Scientist: A phenylalanine on a helix stands out at this site on our target, the ribonuclease P protein component from Salibacterium. The binder is a nanobody, numbered sequentially along its chain.

The target sequence is: MKKAYRIKKNHEFSRIFEKGRSSANRQFVIYVMDNSRNDYYRTGLTVSRKMGNAVTRNRIKRLLREVLRDIDSQIEVGRDYIIIARKPVADMDYAQIKKSLKHVMNVAGVLRKRDNHK

The starting nanobody is: QVQLQESGGGSVQAGGSLKLSCAASGRTSSIAAYGWFRQAPGQDREFVATIFLGDFTAYADSVKGRFTISRDNAKNTGYLQMNSLKPEDTAVYYCAARLLTTGRRRGSSLYWGQGTQVTVSS

Structure prediction before any mutation:
């Protein structure tokens, strides 16, 4: 089960910067922080204000949530993720977003290996 | 590797302003974030501000509304505009940069400058 991640305290900001790691492609930046006490992961989604008006940004957030739900079983637990959608995402559909998000998550090394029980 | 050089520190009266710069050199195309931290005598280093690739910023509560972090990727430079300075802001200010990484490695991709002194007098 995933939870919204909100940064509210100084130690959370410092933790992200000092102990987190980051990967990117042209469409996304992902920050990964260890949270190994939990058997679940948390995600925070941020869409750049440069992407467009509120309607566009809300559409992209909805698509991102749908993609994350679709790939939920592949996402490493015991981690906190911050996912930043960059300007090119504004013109992308679901399939393009899913492909790029999986790509950046693979670059970050946070996709689980496939089990033999597919 | 990345090297970071701070500049813009100095002495100023309370209520004044300073702008710090953090010039990065070396493998700068992979900088994911700039951060500013500070350390006053006898205290632990504390977080001040960060700016991540993708325009996300975060600030310590003690500096919100007074400090503004920015970056110029063409110049490989991070900035900290400090307004309405208070004696409590007196510290050595450190720039840090976090590089993009690949894979599951947790190895260091965080680099620090040597620090620049900011002194705010009453």
């Amino acid at each position: 089960m995933k939870k919204a991640y909100r940064i509210k305290k100084n130690h959370e900001f410092s933790r992200i910067f000092e102990k987190g790691r980051s990967s990117a492609n042209r469409q996304f930046v992902i920050y990964v922080m260890d949270n190994s006490r939990n058997d679940y992961y948390r995600t925070g989604l941020t869409v750049s204000r440069k992407m467009g008006n509120a309607v566009t940004r809300n559409r992209i957030k909805r698509l991102l949530r749908e993609v994350l739900r679709d790939i939920d079983s592949q996402i490493e637990v015991g981690r906190d993720y911050i996912i930043i959608a960059r300007k090119p995402v504004a013109d992308m559909d679901y399939a393009q977003i899913k492909k790029s998000l999986k790509h950046v998550m693979n670059v970050a090394g946070v996709l689980r290996k496939r089990d033999n029980h597919k | 590797q990345v090297q970071l050089q701070e500049s813009g520190g100095g002495s100023v009266q309370a209520g004044g302003s300073l702008k710090l710069s953090c010039a990065a050199s070396g493998r700068t195309s992979s900088i994911a974030a700039y951060g500013w931290f500070r350390q006053a005598p006898g205290q632990d280093r504390e977080f001040v501000a960060t700016i991540f690739l993708g325009d996300f910023t975060a600030y310590a509560d003690s500096v919100k509304g007074r400090f503004t972090i920015s970056r110029d990727n063409a110049k490989n430079t991070g900035y900290l505009q400090m307004n309405s300075l208070k004696p409590e802001d007196t510290a050595v200010y450190y720039c840090a940069a976090r590089l993009l990484t690949t894979g599951r490695r947790r190895g260091s991709s965080l680099y620090w400058g040597q620090g620049t002194q900011v002194t705010v007098s009453s």

Colleague: That residue is the target's F17. The structures and outcomes here are all model predictions, untested by experiment.

Scientist: Would you expect D55N/Y59F in the nanobody to destabilise the complex?

Colleague: No, stability likely stays the same, so the start remains the working design. Neutralising D55 in CDR2 removes its salt bridge to target K50, which seems dispensable. Either ring at 59 only grazes target N10.

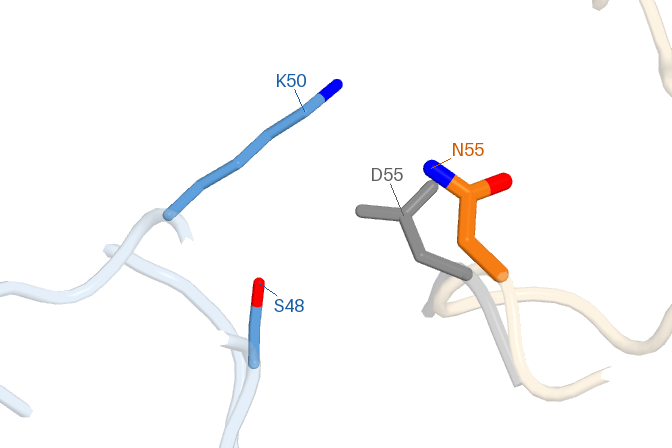
D55N beside target S48 and K50, with the old side chain gray, the new one orange and target residues blue. Throughout, dashed lines are the polar contacts of just the one model drawn; the text goes by what most predictions agree on, which may be fewer bonds.

Scientist: Is F52L/L110I better, worse or the same for binding?

Colleague: Worse, by prediction. In CDR2, L52 keeps target I16 and Y31 and adds I82 and I84. In CDR3, I110 keeps target F17 but loses E18, as do binder F37 and R98. Losing E18 may outweigh the gains, though neither mutation is isolated.

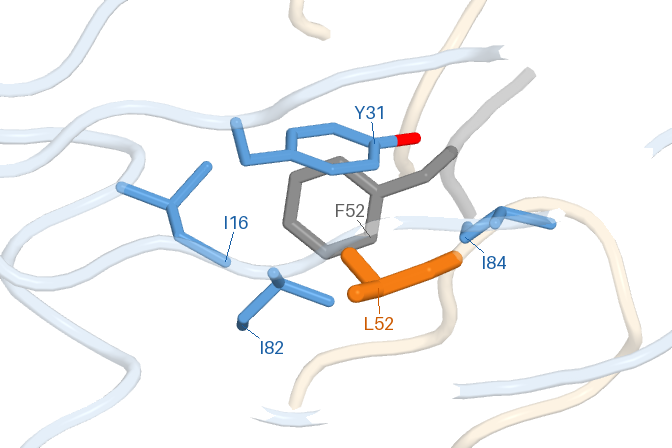
F52L with target I16, Y31, I82 and I84.

Scientist: Any binding penalty from G35N?

Colleague: Yes, a predicted penalty. G35 in CDR1 lightly brushes target F17, while asparagine finds no lasting partner. Binder A33 and F37 also lose F17, and A58 loses target F13. A side chain here may crowd the surface that receives those rings.

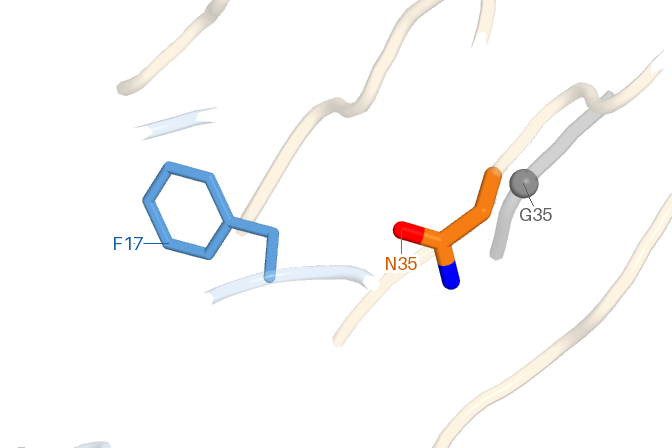
G35N with target F17.

Scientist: Does A32S/G54E leave the target bound more firmly?

Colleague: Yes, more firmly in the model, and it becomes the working design. S32 in CDR1 keeps the backbone hydrogen bond to target Y31, now rests against that residue, and hydrogen-bonds to target S22. In CDR2, glycine only skims target I84, whereas E54 lies against it, hydrogen-bonds to target S48 and forms a salt bridge with R86. Both mutations find polar partners, so either could be responsible.

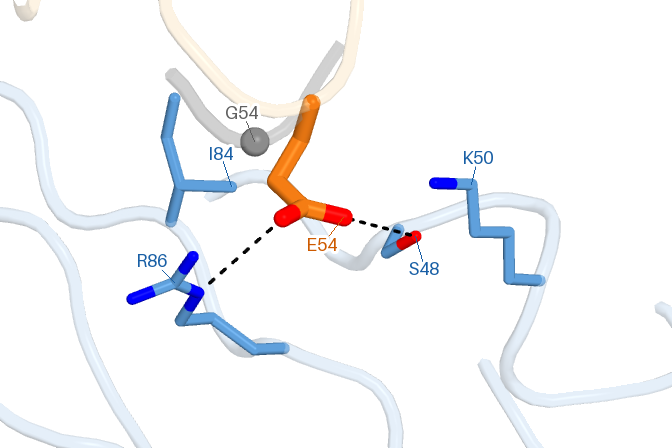
G54E with target S48, K50, I84 and R86.

Scientist: Should R104Q destabilise the complex?

Colleague: No, stability is likely unchanged, and R104 stays. This CDR3 arginine pairs with target E76 and bonds to the backbone of G109, but sits near the target's positive R79. Glutamine makes only glancing contacts, so lost attraction and relieved repulsion may cancel.

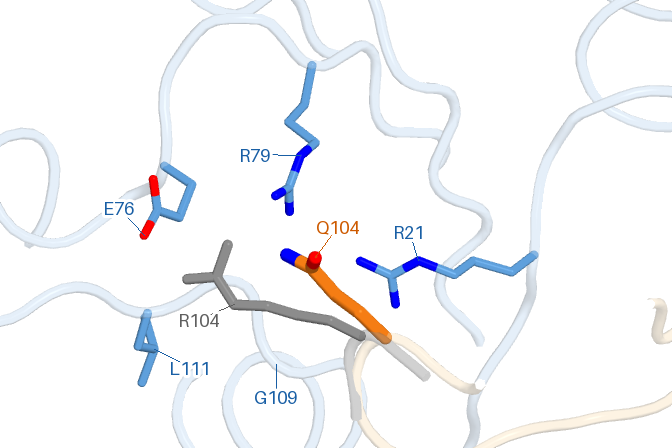
R104Q with target R21, E76, R79, G109 and L111.

Scientist: How does E54Y/A96Y compare with the working design?

Colleague: Its predicted binding is far worse. It replaces the glutamate paired with target R86 and a small CDR3 alanine against target F17. The mutant cannot be placed reliably on the target, so crowding by the new rings is only a guess.

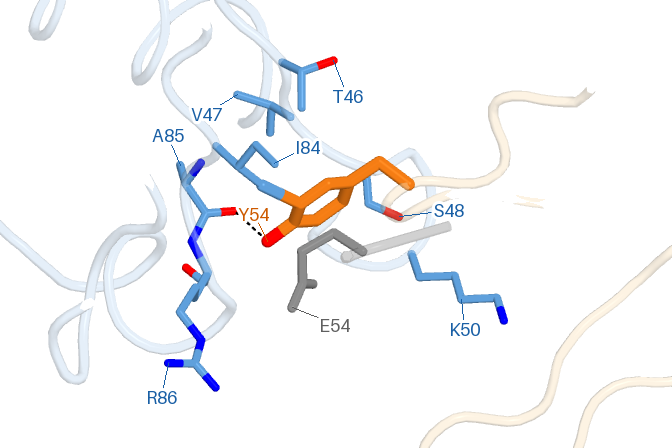
E54Y with target T46, V47, S48, K50, I84, A85 and R86.

Scientist: Is there a penalty for E54W alone?

Colleague: Yes, a large one is predicted. Tryptophan lies along target N25 through F28, plus V29 and R86, giving up the S48 hydrogen bond and R86 salt bridge. Binder L53 also loses its backbone bond to target Y31, suggesting that the bulky ring displaces the loop.

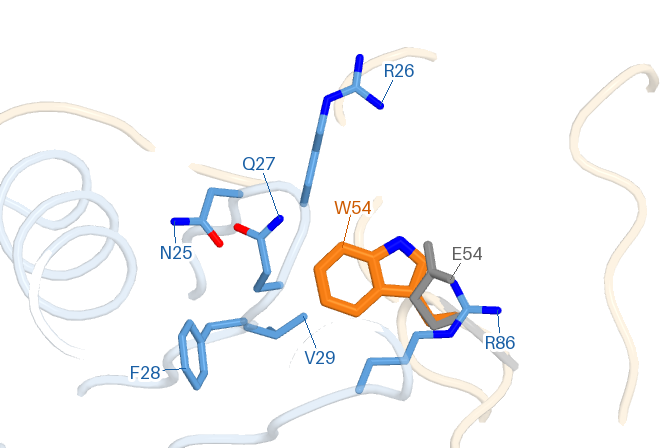
E54W, with the old binder laid onto the new pose, beside target N25, R26, Q27, F28, V29 and R86.

Scientist: Is the target held more firmly with L100R/T101W?

Colleague: No, less firmly, the model suggests. L100 in CDR3 covers target S22, S23 and A24, while arginine hardly reaches S22. W101 keeps the backbone pairing with S22 and meets target R21 and A108, but loses threonine's other hydrogen bonds. Binder T102 and G103 also let go of target V107. Larger residues may fit this strand poorly.

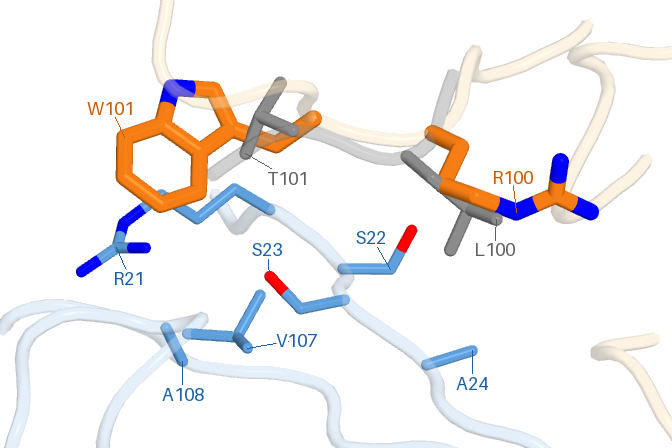
L100R/T101W with target R21, S22, S23, A24, V107 and A108.

Scientist: Would Y34P make the complex less stable?

Colleague: Yes, it is likely destabilised. Either residue only brushes target F17. Binder L110 loses target E18, while binder D55 regains its bridge to K50. These contacts explain little, but proline may distort the CDR1 backbone.

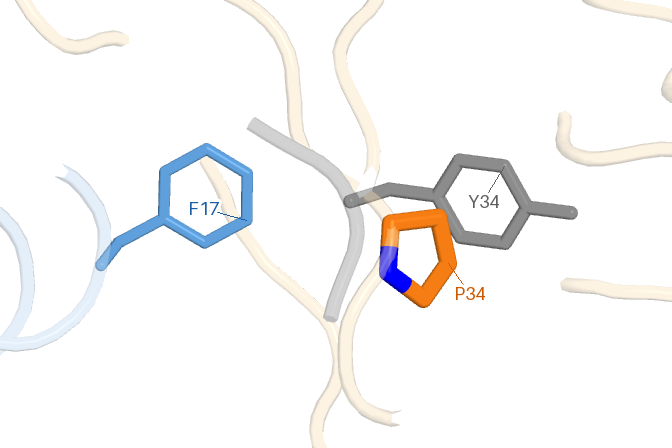
Y34P with target F17.

Scientist: Is the Y59L/R104L mutant better, worse or the same?

Colleague: About the same in predicted binding, and it isn't kept. Position 59 bonds to target N10 through its backbone, which leucine preserves. L104 trades arginine's mixed charge interactions for contact with target R21, apparently an even exchange.

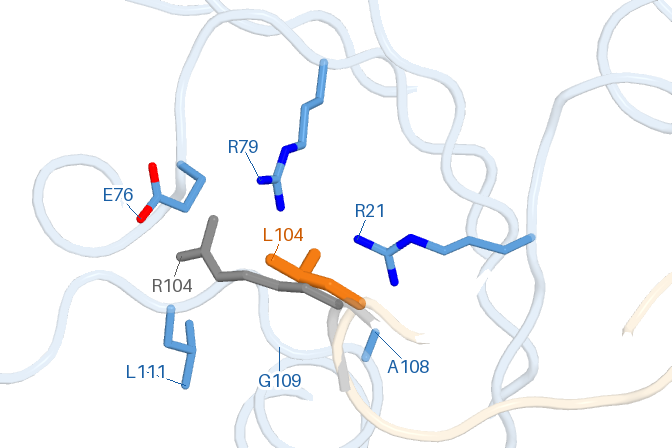
R104L with target R21, E76, R79, A108, G109 and L111.

Scientist: Does R106H cost any binding?

Colleague: No cost is predicted, and no bonus either, so R106 stays. Neither residue at this CDR3 position keeps in contact with the target, which probably explains it.

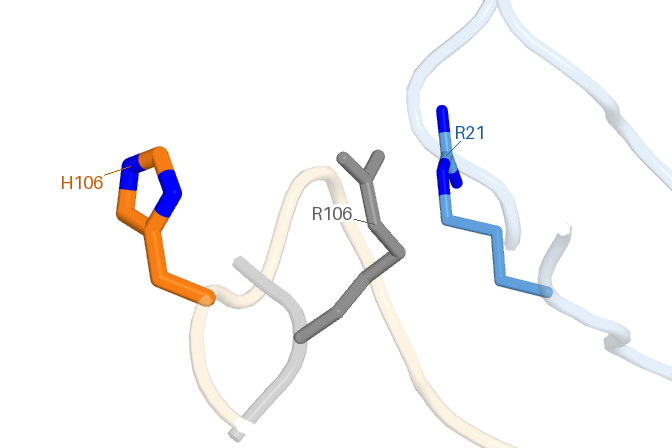
R106H with target R21.

Scientist: I'm curious whether A58N/T101S gives a firmer hold.

Colleague: Yes, a firmer one is predicted, and both mutations join the working design. N58 in CDR2 meets target F13 as alanine does. S101 keeps the backbone pairing with target S22, though threonine's other bonds, to S22 and S23, drop out. Binder F52 and F56 now reach target I82, so the gain may come indirectly from hydrophobic packing. Neither mutation can take sole credit.

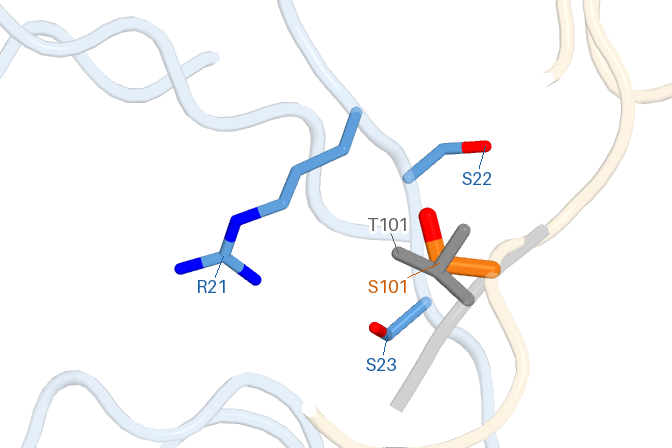
T101S with target R21, S22 and S23.

Scientist: Do you expect A33L/A97S to destabilise the complex?

Colleague: Yes, likely severely. In the working design, A33 in CDR1 sits against target F17, and A97 in CDR3 just touches it. Leucine may overfill that space, but the mutant has no trustworthy bound structure, and serine could contribute too.

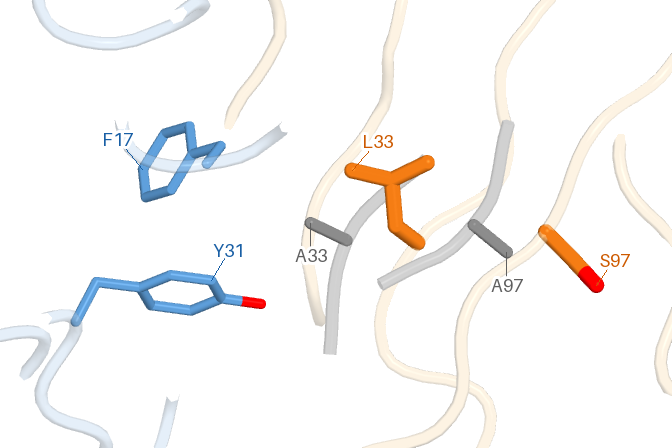
A33L/A97S with target F17 and Y31.

Scientist: Where does G35S/F52S stand against the working design?

Colleague: It is predicted to bind worse. F52 nestles among target F13, F17, Y31 and I82, while serine keeps only Y31, adding a hydrogen bond. S35 has no stable partner, and binder A33 and F37 lose target F17, as with G35N, although F56 picks it up. Both the missing ring and crowding at 35 could matter.

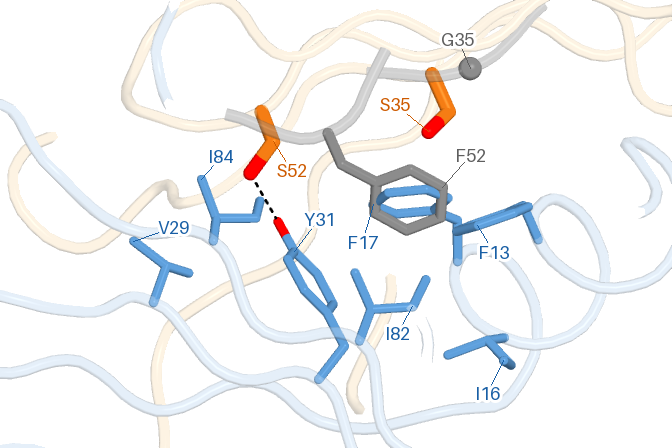
G35S/F52S with target F13, I16, F17, V29, Y31, I82 and I84.

Scientist: Any penalty from S32D/L53I?

Colleague: Yes, the model gives one. D32 hydrogen-bonds to target Y31 but loses serine's packing and backbone bond there, along with the bond to target S22. I53 retains target V29 and I84, yet also loses its backbone bond to Y31. Added charge or branching near the backbone may upset the fit around that tyrosine.

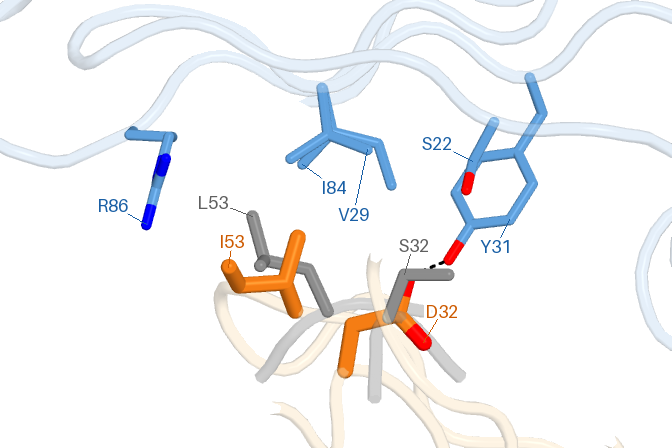
S32D/L53I with target S22, V29, Y31, I84 and R86.

Scientist: Does Y59N leave the target more firmly bound?

Colleague: Yes, more firmly by prediction, and it is kept. The backbone bond to target N10 persists, and binder N58 now leans on N10 too, while binder L99 loses a backbone bond to target S22. Phenylalanine and leucine at 59 appear in mutants with no clear effect, so a small polar residue may help CDR2 settle, though the contacts leave that uncertain.

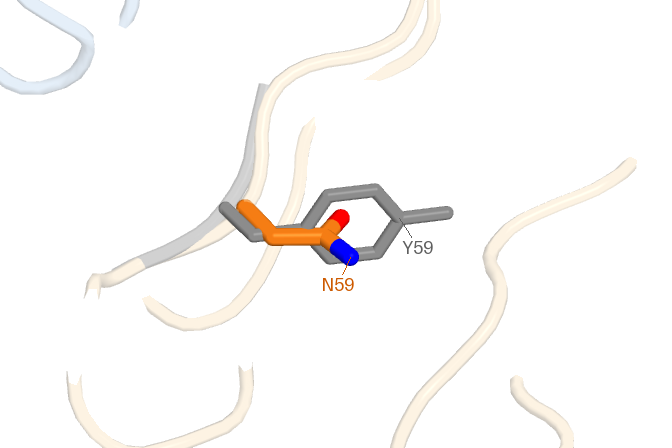
Y59N, with no target residue close enough to be drawn.

Scientist: Which design is best overall?

Colleague: The one carrying A32S/G54E/A58N/Y59N/T101S. It is predicted to bind far better than the start, with a confidently modelled interface.

Its sequence is: QVQLQESGGGSVQAGGSLKLSCAASGRTSSISAYGWFRQAPGQDREFVATIFLEDFTNNADSVKGRFTISRDNAKNTGYLQMNSLKPEDTAVYYCAARLLSTGRRRGSSLYWGQGTQVTVSS

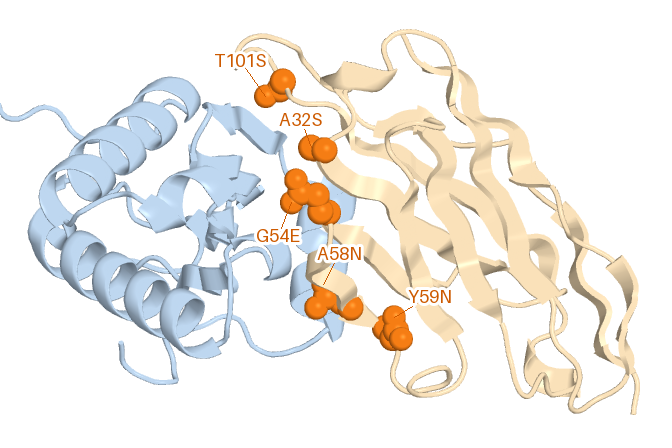
The final complex, with the target pale blue, the binder pale orange and side chains that differ from the start as orange spheres.

Scientist: So what does this target want from a binder?

Colleague: The predictions favor a hydrophobic cradle for target F17, built from binder F37, F52 and L110 with small residues at 33, 35 and 96. Binder F52 and F56 cover target F13 and I82, while binder R98 hydrogen-bonds to the backbone around F17.

They also favor binder S32 and L53 for backbone bonds to target Y31, leucine at 100 and a small hydroxyl residue at 101 along the target's S22 strand, and asparagines at 58 and 59 near target N10. Glutamate is the favored choice tried at 54, although it arrives with A32S and its salt bridge is not among the final design's main contacts. Positions 104 and 106 seem tolerant.

They argue against large aromatics at 54, proline at 34, extra bulk around target F17 or the S22 strand, and probably against losing the ring at 52. Several of those warnings rest on paired mutations, so they are less certain for any single position.